# Shaping a minibinder for a plant SKP1-like protein

The target is SKP1-like protein 11 from Nicotiana, or possibly one domain of it. Proteins of the SKP1 family serve as adaptors in SCF ubiquitin ligases.

Target sequence: MLTLTSSDGETFEVPRAVAFQSGTIRRICSGIEDAGTIPLINISSIILPELIQYLETSIADEWNAFKNFKAQLVNADLEKLKAFVRAATFLELPNLANAAAEAIKPMVNTDYEKSITQAFNF

The site is mostly helical and runs from the target's Leu78 to its last residue, Phe122, with Thr24 and Arg27 nearby. It mixes hydrophobic side chains with charged and polar ones.

The binder was a 68-residue miniprotein with three helices, and at the outset it could not be placed on the target with confidence.

Starting sequence: MDAEELLNEVREAIAEAKERGASPSEIYYEISEHLLDLLDEIDEDDPQALYVLAEMAIQLRRFLAANQ

Here is the predicted structure of the unmutated complex.
Amino acid sequence: MLTLTSSDGETFEVPRAVAFQSGTIRRICSGIEDAGTIPLINISSIILPELIQYLETSIADEWNAFKNFKAQLVNADLEKLKAFVRAATFLELPNLANAAAEAIKPMVNTDYEKSITQAFNF
Amino acid sequence: MDAEELLNEVREAIAEAKERGASPSEIYYEISEHLLDLLDEIDEDDPQALYVLAEMAIQLRRFLAANQ
């Protein structure tokens, strides 16, 4: 079990296997042998439970977990969507970050998509 | 930092890693860490920069998958 601490001080107990779906959490724990508590200083308790719910349910059925996460975005305002993008990117959950970004997409200029693709063209 | 600056920072980082002869795996981890650092520099009121960052994270993962 790992203790995840939100930016506003709430604590959440999460099995290591569930938490290690985050590349960021895996790296933090690999660098510190006795890391039992992980402060997520950029992730508030407003969104952290929904991210944890995805991670917990994705063990059994990732497709359904992702579908449920996306359904939660329908009722999220722009500030919450931005927070999800930041948190999911920080946790290295790019599918979740992309889902939140797609919900923001009607509000942003997508002219950068070609330049982004070109940056990764080796 | 705005979306254009973010894109240019990442493009420069990729170009530098490529010039050093970094492997795809090395590029993935180095750029992933760079994206996390840039997340702290993004204006919270700038959804454009957040969208660009999220798209770059996806493309980086696809790059690794295509080159393993």

All structures and outcomes here were computed rather than measured, with the effect of each change inferred from the modelled interface. Each variant was built on the current lead, the best design up to that point, and compared with it.

## 1. Gln48 to Glu, Glu55 to Lys

In this binder, Gln48 to Glu with Glu55 to Lys was predicted to boost binding greatly. The design now had a defined position, with both new residues, in helix 3, facing the target. Glu48 lay against the target's Val108 and Tyr112 and hydrogen-bonded to Tyr112 and the backbone of Asn109. Lys55 rested on the target's Ala101 and Ile116 and formed a salt bridge with Glu113.

A carboxylate is a good hydrogen-bond acceptor, and the charge reversal at 55 replaced possible repulsion with attraction. Either could have helped. The pair became the current lead.

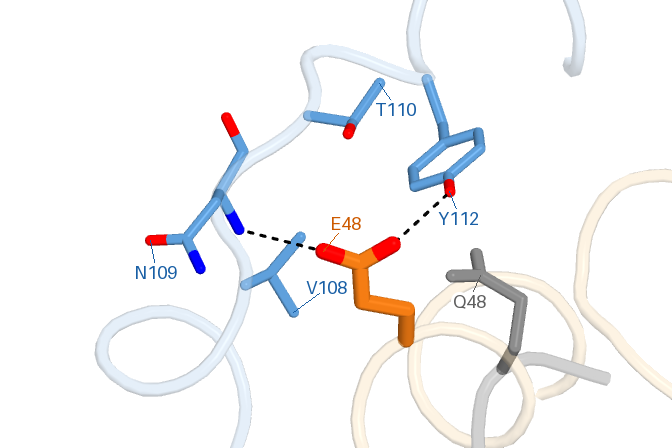
Gln48 to Glu, with the old side chain in gray, the new one in orange and the target's Val108, Asn109, Thr110 and Tyr112 in blue. Only one of the repeated predictions is pictured each time, with dashes for its possible hydrogen bonds; the description keeps to bonds found in a majority of the models.

## 2. Leu35 to Asp, Asp45 to Ser, Leu53 to Phe

What Leu35 to Asp, Asp45 to Ser and Leu53 to Phe did to predicted binding was weaken it. Leu35, in helix 2, had grazed the target's Thr89, while Asp made no lasting contact. Loop position 45 stayed marginal to the target's Leu78. Phe53, in helix 3, gained contact with the target's Val85 and Thr89, but the binder's Leu39 lost Val85.

The larger ring may have crowded its neighbors, or Asp35 may have unsettled a hydrophobic part of the bundle. None of the three was kept.

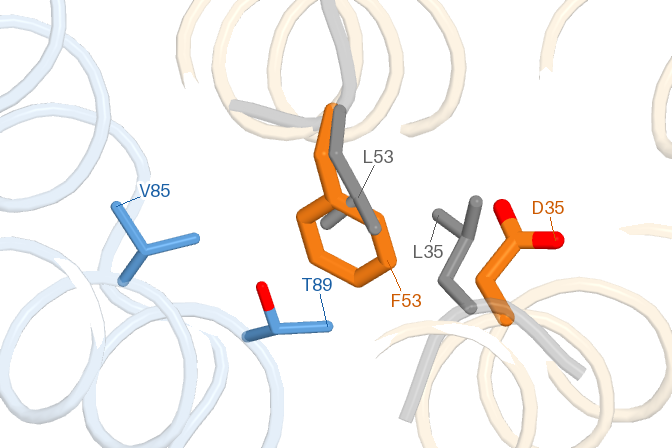
Leu53 to Phe and Leu35 to Asp, shown with the target's Val85 and Thr89.

## 3. Tyr28 to Phe

The Tyr28 to Phe form of the binder was predicted to grip the target about as tightly. Either ring, projecting from helix 2, leaned on the target's Glu92, so the hydroxyl seemed dispensable in this background. The current lead kept Tyr28.

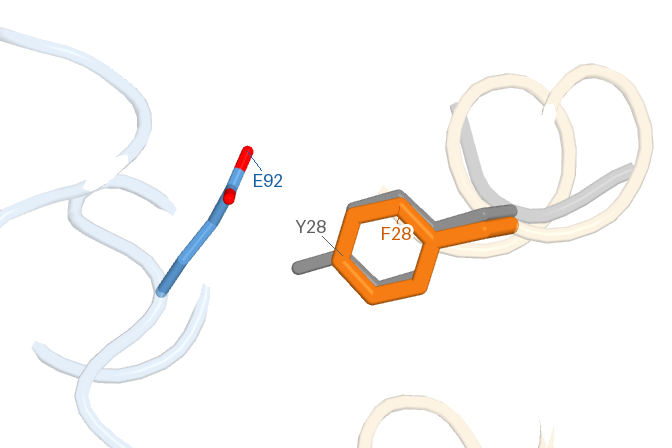
Tyr28 to Phe beside the target's Glu92.

## 4. Tyr29 to Asp, Ile58 to Val, Phe63 to Trp

Together, Tyr29 to Asp, Ile58 to Val and Phe63 to Trp barely altered predicted binding. In helix 2, Asp29 gave up the tyrosine's packing and hydrogen bond with the target's Arg27. In helix 3, Val58 still reached the target's Ala97 and Asn98, and Trp63 touched Phe120 instead of Phe122.

The binder's Lys55 also traded its salt bridge for a hydrogen bond to the target's Asn98, suggesting that the bridge was replaceable. The current lead stood.

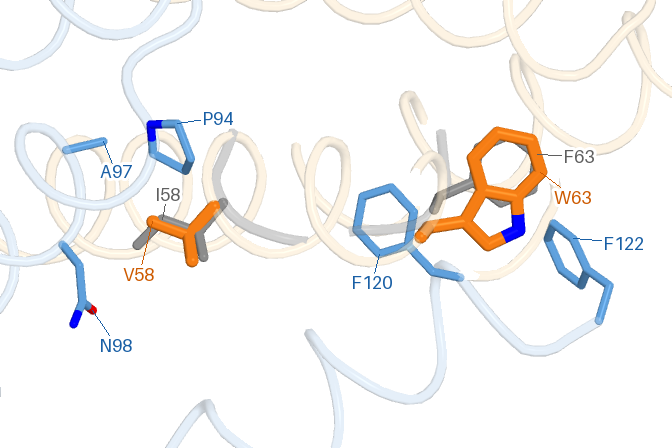
Ile58 to Val and Phe63 to Trp, with the target's Pro94, Ala97, Asn98, Phe120 and Phe122.

## 5. Leu60 to Glu

The predicted effect of Leu60 to Glu was to weaken binding. Leucine, in helix 3, had nestled against the target's Phe120, whereas glutamate only brushed Glu92 and Leu93. The target's tail rearranged: Phe120 left the binder's Ile14 for Val10, and Phe122 met the binder's Pro24 and Ile27.

A charged group is a poor partner for a phenyl ring, so the substitution probably spoiled the hydrophobic seat for Phe120. Leu60 stayed.

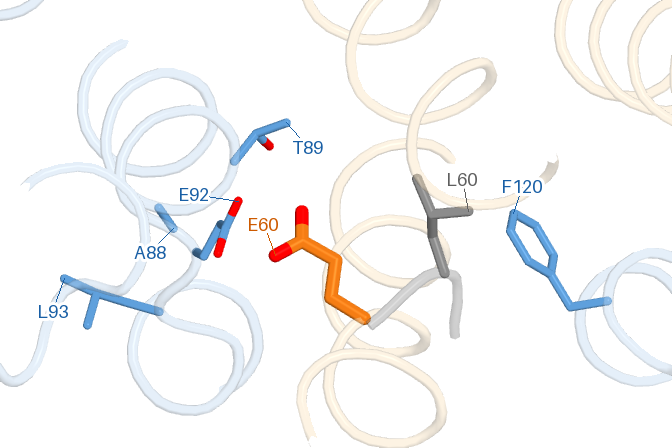
Leu60 to Glu among the target's Ala88, Thr89, Glu92, Leu93 and Phe120.

## 6. Tyr51 to Phe

The Tyr51 to Phe form was expected to hold the target about as tightly. This helix 3 ring still lay across the target's Ala101, Ile104, Lys105 and Val108, losing only a hydrogen bond to Glu113. Hydrophobic coverage appeared to matter more than the hydroxyl. The current lead retained Tyr51.

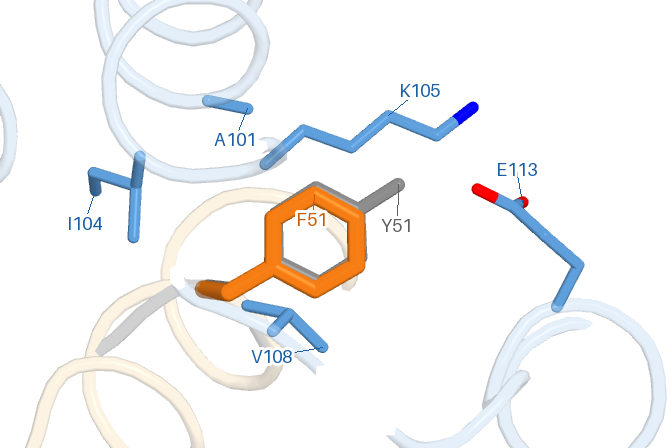
Tyr51 to Phe, with the target's Ala101, Ile104, Lys105, Val108 and Glu113.

## 7. Glu4 to Arg, Leu39 to Lys, Leu60 to Phe

Combining Glu4 to Arg, Leu39 to Lys and Leu60 to Phe sharply reduced predicted binding. The binder shifted on the target, though position 4, in helix 1, remained peripheral. Leu39, in helix 2, had touched the target's Lys82, Val85 and Arg86, with a backbone hydrogen bond to Lys82. Lys39 held none of these, perhaps repelled by the positive charges there.

Phe60 lost the target's Phe120, and the tail rearranged as it had with Glu60. That hinted that position 60 depends on shape as well as hydrophobicity, although no single substitution could be blamed. The variant was dropped.

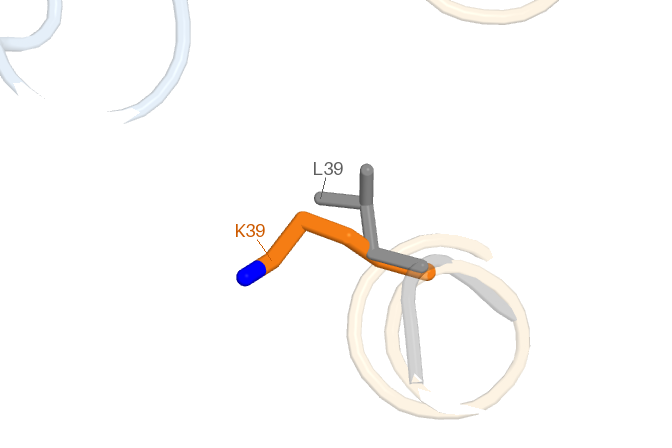
Leu39 to Lys, with the old binder laid onto the new pose and no target residue near enough to be drawn.

## 8. Leu36 to Trp, Glu48 to Ala

What Leu36 to Trp and Glu48 to Ala did to modelled binding was weaken it severely. In helix 2, Trp36 kept the target's Arg86 and Phe90 but exchanged Thr89 for Asn42. Ala48 still touched the target's Tyr112, but lost Val108 and the hydrogen bonds to Asn109 and Tyr112.

Alanine's methyl group cannot replace a carboxylate, so the result fitted an anchoring role for Glu48. The bulky tryptophan may also have contributed. Neither was carried forward.

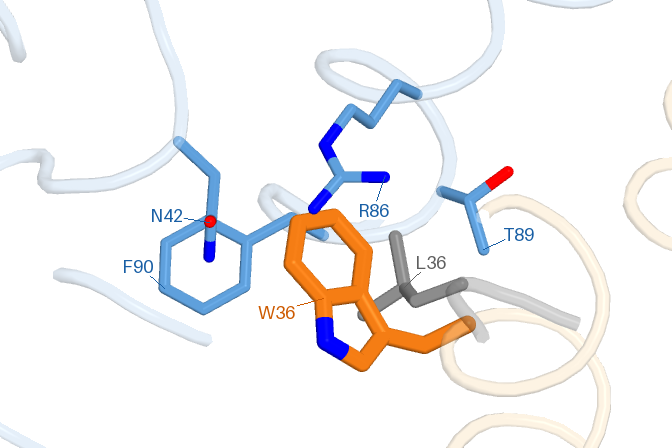
Leu36 to Trp, shown with the target's Asn42, Arg86, Thr89 and Phe90.

## 9. Tyr29 to Arg

The Tyr29 to Arg form was predicted to grip about as well as the current lead. It replaced a ring contact and hydrogen bond to the target's Arg27 with a nearby like charge. Since the variant containing Asp29 had also fared about the same, this position seemed permissive, perhaps because water screens charges at the interface's edge. Tyr29 remained.

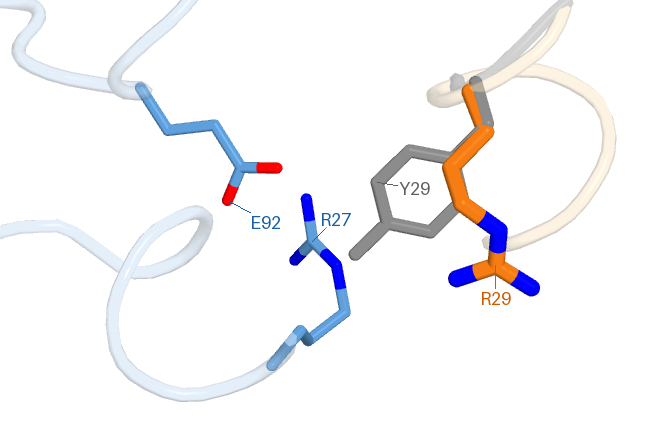
Tyr29 to Arg near the target's Arg27 and Glu92.

## 10. Leu50 to Ile

In this binder, Leu50 to Ile boosted predicted binding. The helix 3 side chain kept the target's Lys82 and Ile104, let go of Leu81 and Val85, and picked up Leu78. The adjacent binder loop engaged too, with the backbone of Ile42 hydrogen-bonding to the target's Lys82.

Isoleucine branches closer to the backbone and may have seated this end better. However, the same loop bond had appeared in weaker variants and some packing was lost elsewhere, so the contacts did not fully explain the gain. Ile50 joined the current lead.

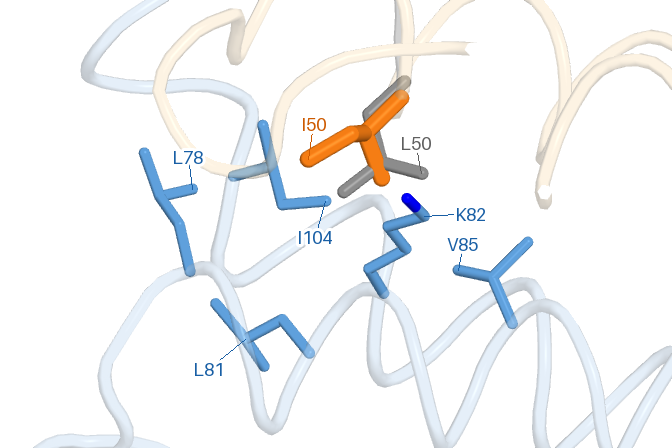
Leu50 to Ile, with the target's Leu78, Leu81, Lys82, Val85 and Ile104.

## 11. Ser32 to Lys, Arg61 to Glu, Leu64 to Arg

The computed effect of Ser32 to Lys, Arg61 to Glu and Leu64 to Arg was to strengthen binding. Ser32, in helix 2, had scarcely reached the target's Thr89. The longer lysine lay along the target's Phe90, hydrogen-bonded to its backbone and to Thr24, and formed a salt bridge with Glu92.

In helix 3, Glu61 kept contact with the target's Pro94 but gave up arginine's bridge to Glu92, along with its proximity to the positive Arg26. Arg64 bridged to Glu92, where leucine had made no persistent contact.

The new pairings apparently outweighed the like charges, with Glu61 near the target's Glu92 and both Lys32 and Arg64 near its Arg27. All three entered the current lead, their separate contributions unknown.

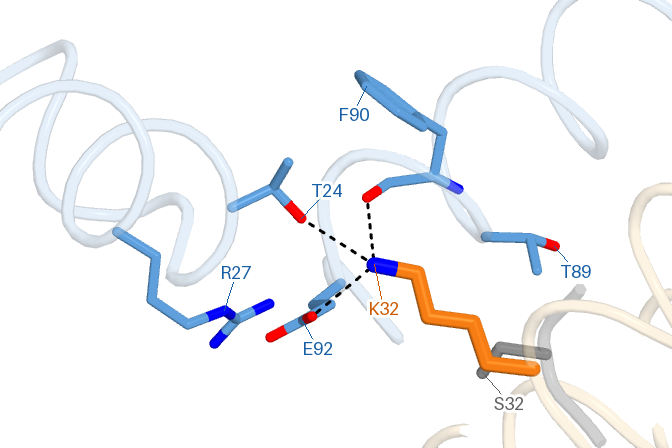
Ser32 to Lys among the target's Thr24, Arg27, Thr89, Phe90 and Glu92.

## 12. Lys32 to Leu, Tyr51 to Phe, Val52 to Tyr

The form carrying Lys32 to Leu, Tyr51 to Phe and Val52 to Tyr was predicted to grip less tightly. Leu32 touched only the target's Thr89, forfeiting lysine's polar network. In helix 3, Phe51 lost the target's Tyr112, while Tyr52 touched it as valine had. The binder's Glu48 swapped its usual hydrogen bonds for one to the target's Thr110.

Phe51 alone had been tolerated in an earlier lead, which made the loss of Lys32 or crowding by Tyr52 likelier causes. The set was discarded.

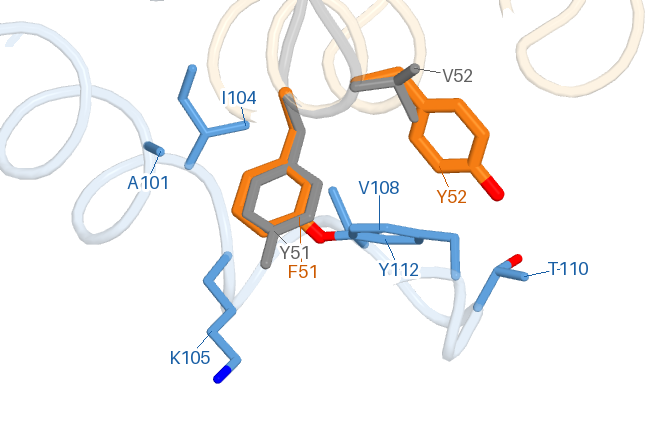
Tyr51 to Phe and Val52 to Tyr, with the target's Ala101, Ile104, Lys105, Val108, Thr110 and Tyr112.

## 13. Asp40 to Glu

Asp40 to Glu did not appreciably alter predicted binding. Both acids, in helix 2, formed a salt bridge with the target's Arg86, and the longer one added some packing against it. The flexible arginine could presumably accommodate either length. The current lead kept Asp40.

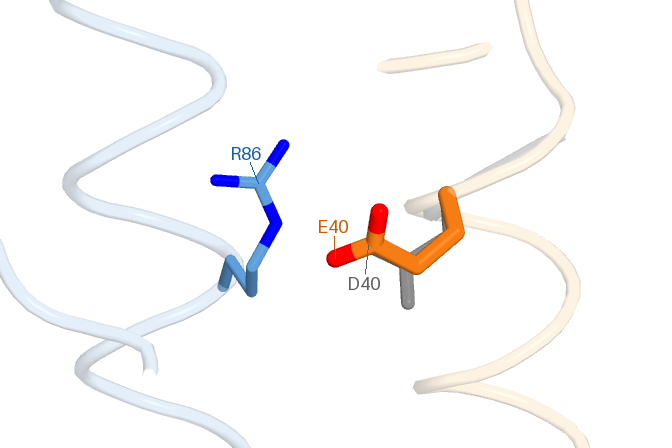
Asp40 to Glu beside the target's Arg86.

## 14. Ala3 to Tyr, Gln59 to Phe

What Ala3 to Tyr and Gln59 to Phe did to expected binding was weaken it. Tyr3, in helix 1, kept the target's Tyr112 and added a hydrogen bond to Ser115. Phe59, in helix 3, extended glutamine's contacts with the target's Ile116 and Phe120 to Glu113, Thr117 and Phe122.

These gains did not explain the outcome. One clue was that the binder's Glu48 lost its bond to the target's Asn109 backbone, so the added bulk may have nudged that anchor. Neither substitution was kept.

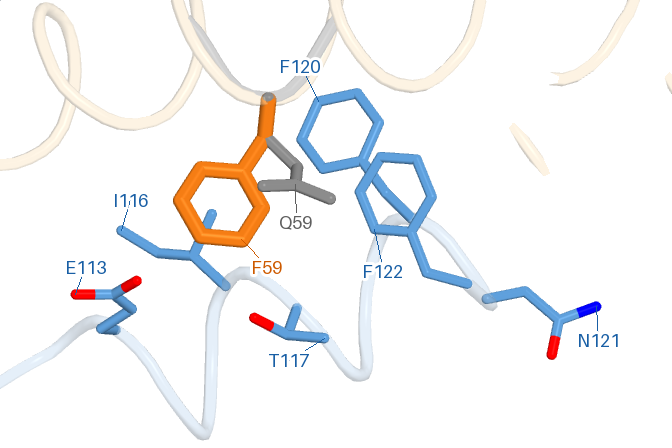
Gln59 to Phe, with the target's Glu113, Ile116, Thr117, Phe120, Asn121 and Phe122.

## 15. Leu7 to Tyr, Ile14 to Lys, Ala54 to Glu

The form with Leu7 to Tyr, Ile14 to Lys and Ala54 to Glu was predicted to grip far less tightly. In helix 1, Tyr7 left the target's Tyr112, Ser115 and Ile116 for Ala119 and Phe120, and Lys14 kept Phe122 but lost Phe120. In helix 3, Glu54 reached beyond alanine's contact with the target's Val85 to Ala97 and Ala101.

Each new residue hydrogen-bonded to the target's backbone, but the binder's Glu48 again lost its bond to Asn109. Burying charge and displacing the tail probably cost more than the new bonds returned. The current lead was unchanged.

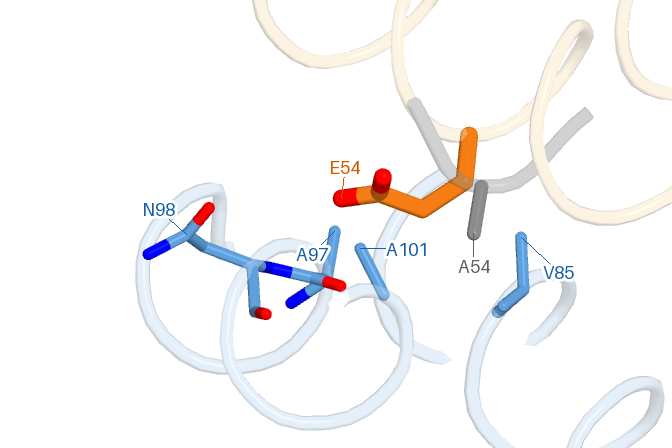
Ala54 to Glu, shown with the target's Val85, Ala97, Asn98 and Ala101.

## 16. Leu39 to Ser

Leu39 to Ser left predicted binding about the same. Serine kept the backbone hydrogen bond to the target's Lys82 and added a hydrogen bond to Arg86. It lost the target's Val85, which the binder's Leu53 took up. Leucine's bulk thus seemed optional, so any harm from Lys39 earlier more likely came from its charge or length. Leu39 stayed.

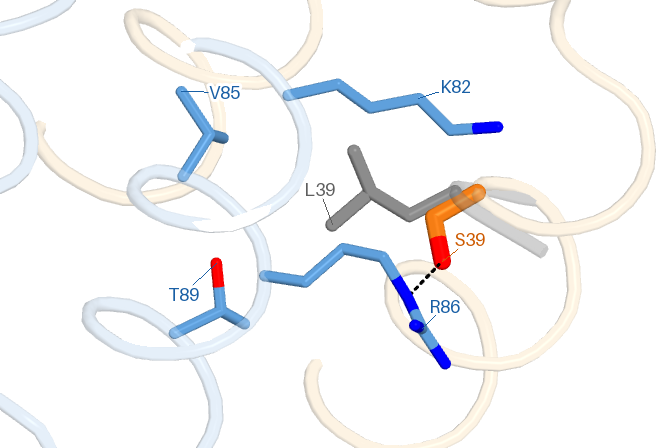
Leu39 to Ser, with the target's Lys82, Val85, Arg86 and Thr89.

## What this target wants

The best design was variant 11, carrying Gln48 to Glu, Glu55 to Lys, Leu50 to Ile, Ser32 to Lys, Arg61 to Glu and Leu64 to Arg. Its interface was modelled with confidence, and its predicted binding far exceeded that of the starting design.

Final sequence: MDAEELLNEVREAIAEAKERGASPSEIYYEIKEHLLDLLDEIDEDDPEAIYVLAKMAIQLERFRAANQ

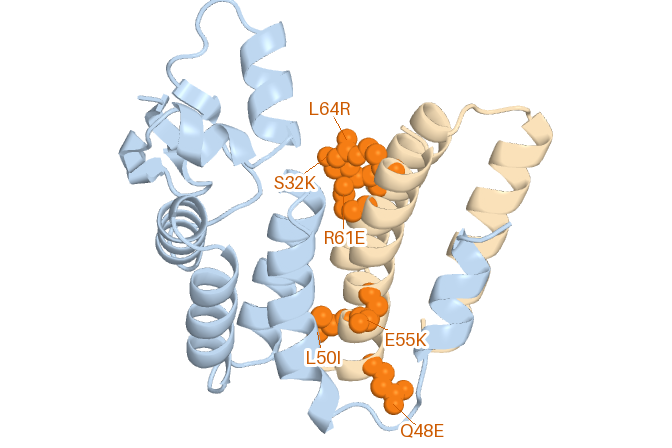
The final complex, with the target in pale blue, the binder in pale orange and the side chains that differ from the start as orange spheres.

The predictions favored a hydrophobic center built on the binder's helix 3: isoleucine at 50 by the target's Leu78 and Ile104, an aromatic ring at 51 over Ala101 to Val108, and leucine at 60 against Phe120. The binder's Leu7 and Ile14 cradled the target's C-terminal stretch, Leu36 covered Thr89 and Phe90, and a small Ala54 faced Val85, though these were changed only in combinations.

Around that center, the predictions favored well-placed polar groups: Glu48 for the target's Asn109 backbone and Tyr112, Lys32 and Arg64 for its Glu92, and an acid at 40 for its Arg86. Lys55 and Glu61 arrived in successful sets but were never tested alone. Position 29 was forgiving, 39 accepted serine, and the hydroxyls at 28 and 51 appeared optional.

The clearest thing to avoid was a negative charge at 60. With less certainty, the predictions also disfavored charges at 14 and 54, lysine at 39, and added aromatic bulk in the interface, especially where extra contact came at the expense of Glu48's hydrogen bonds or the seat for the target's Phe120.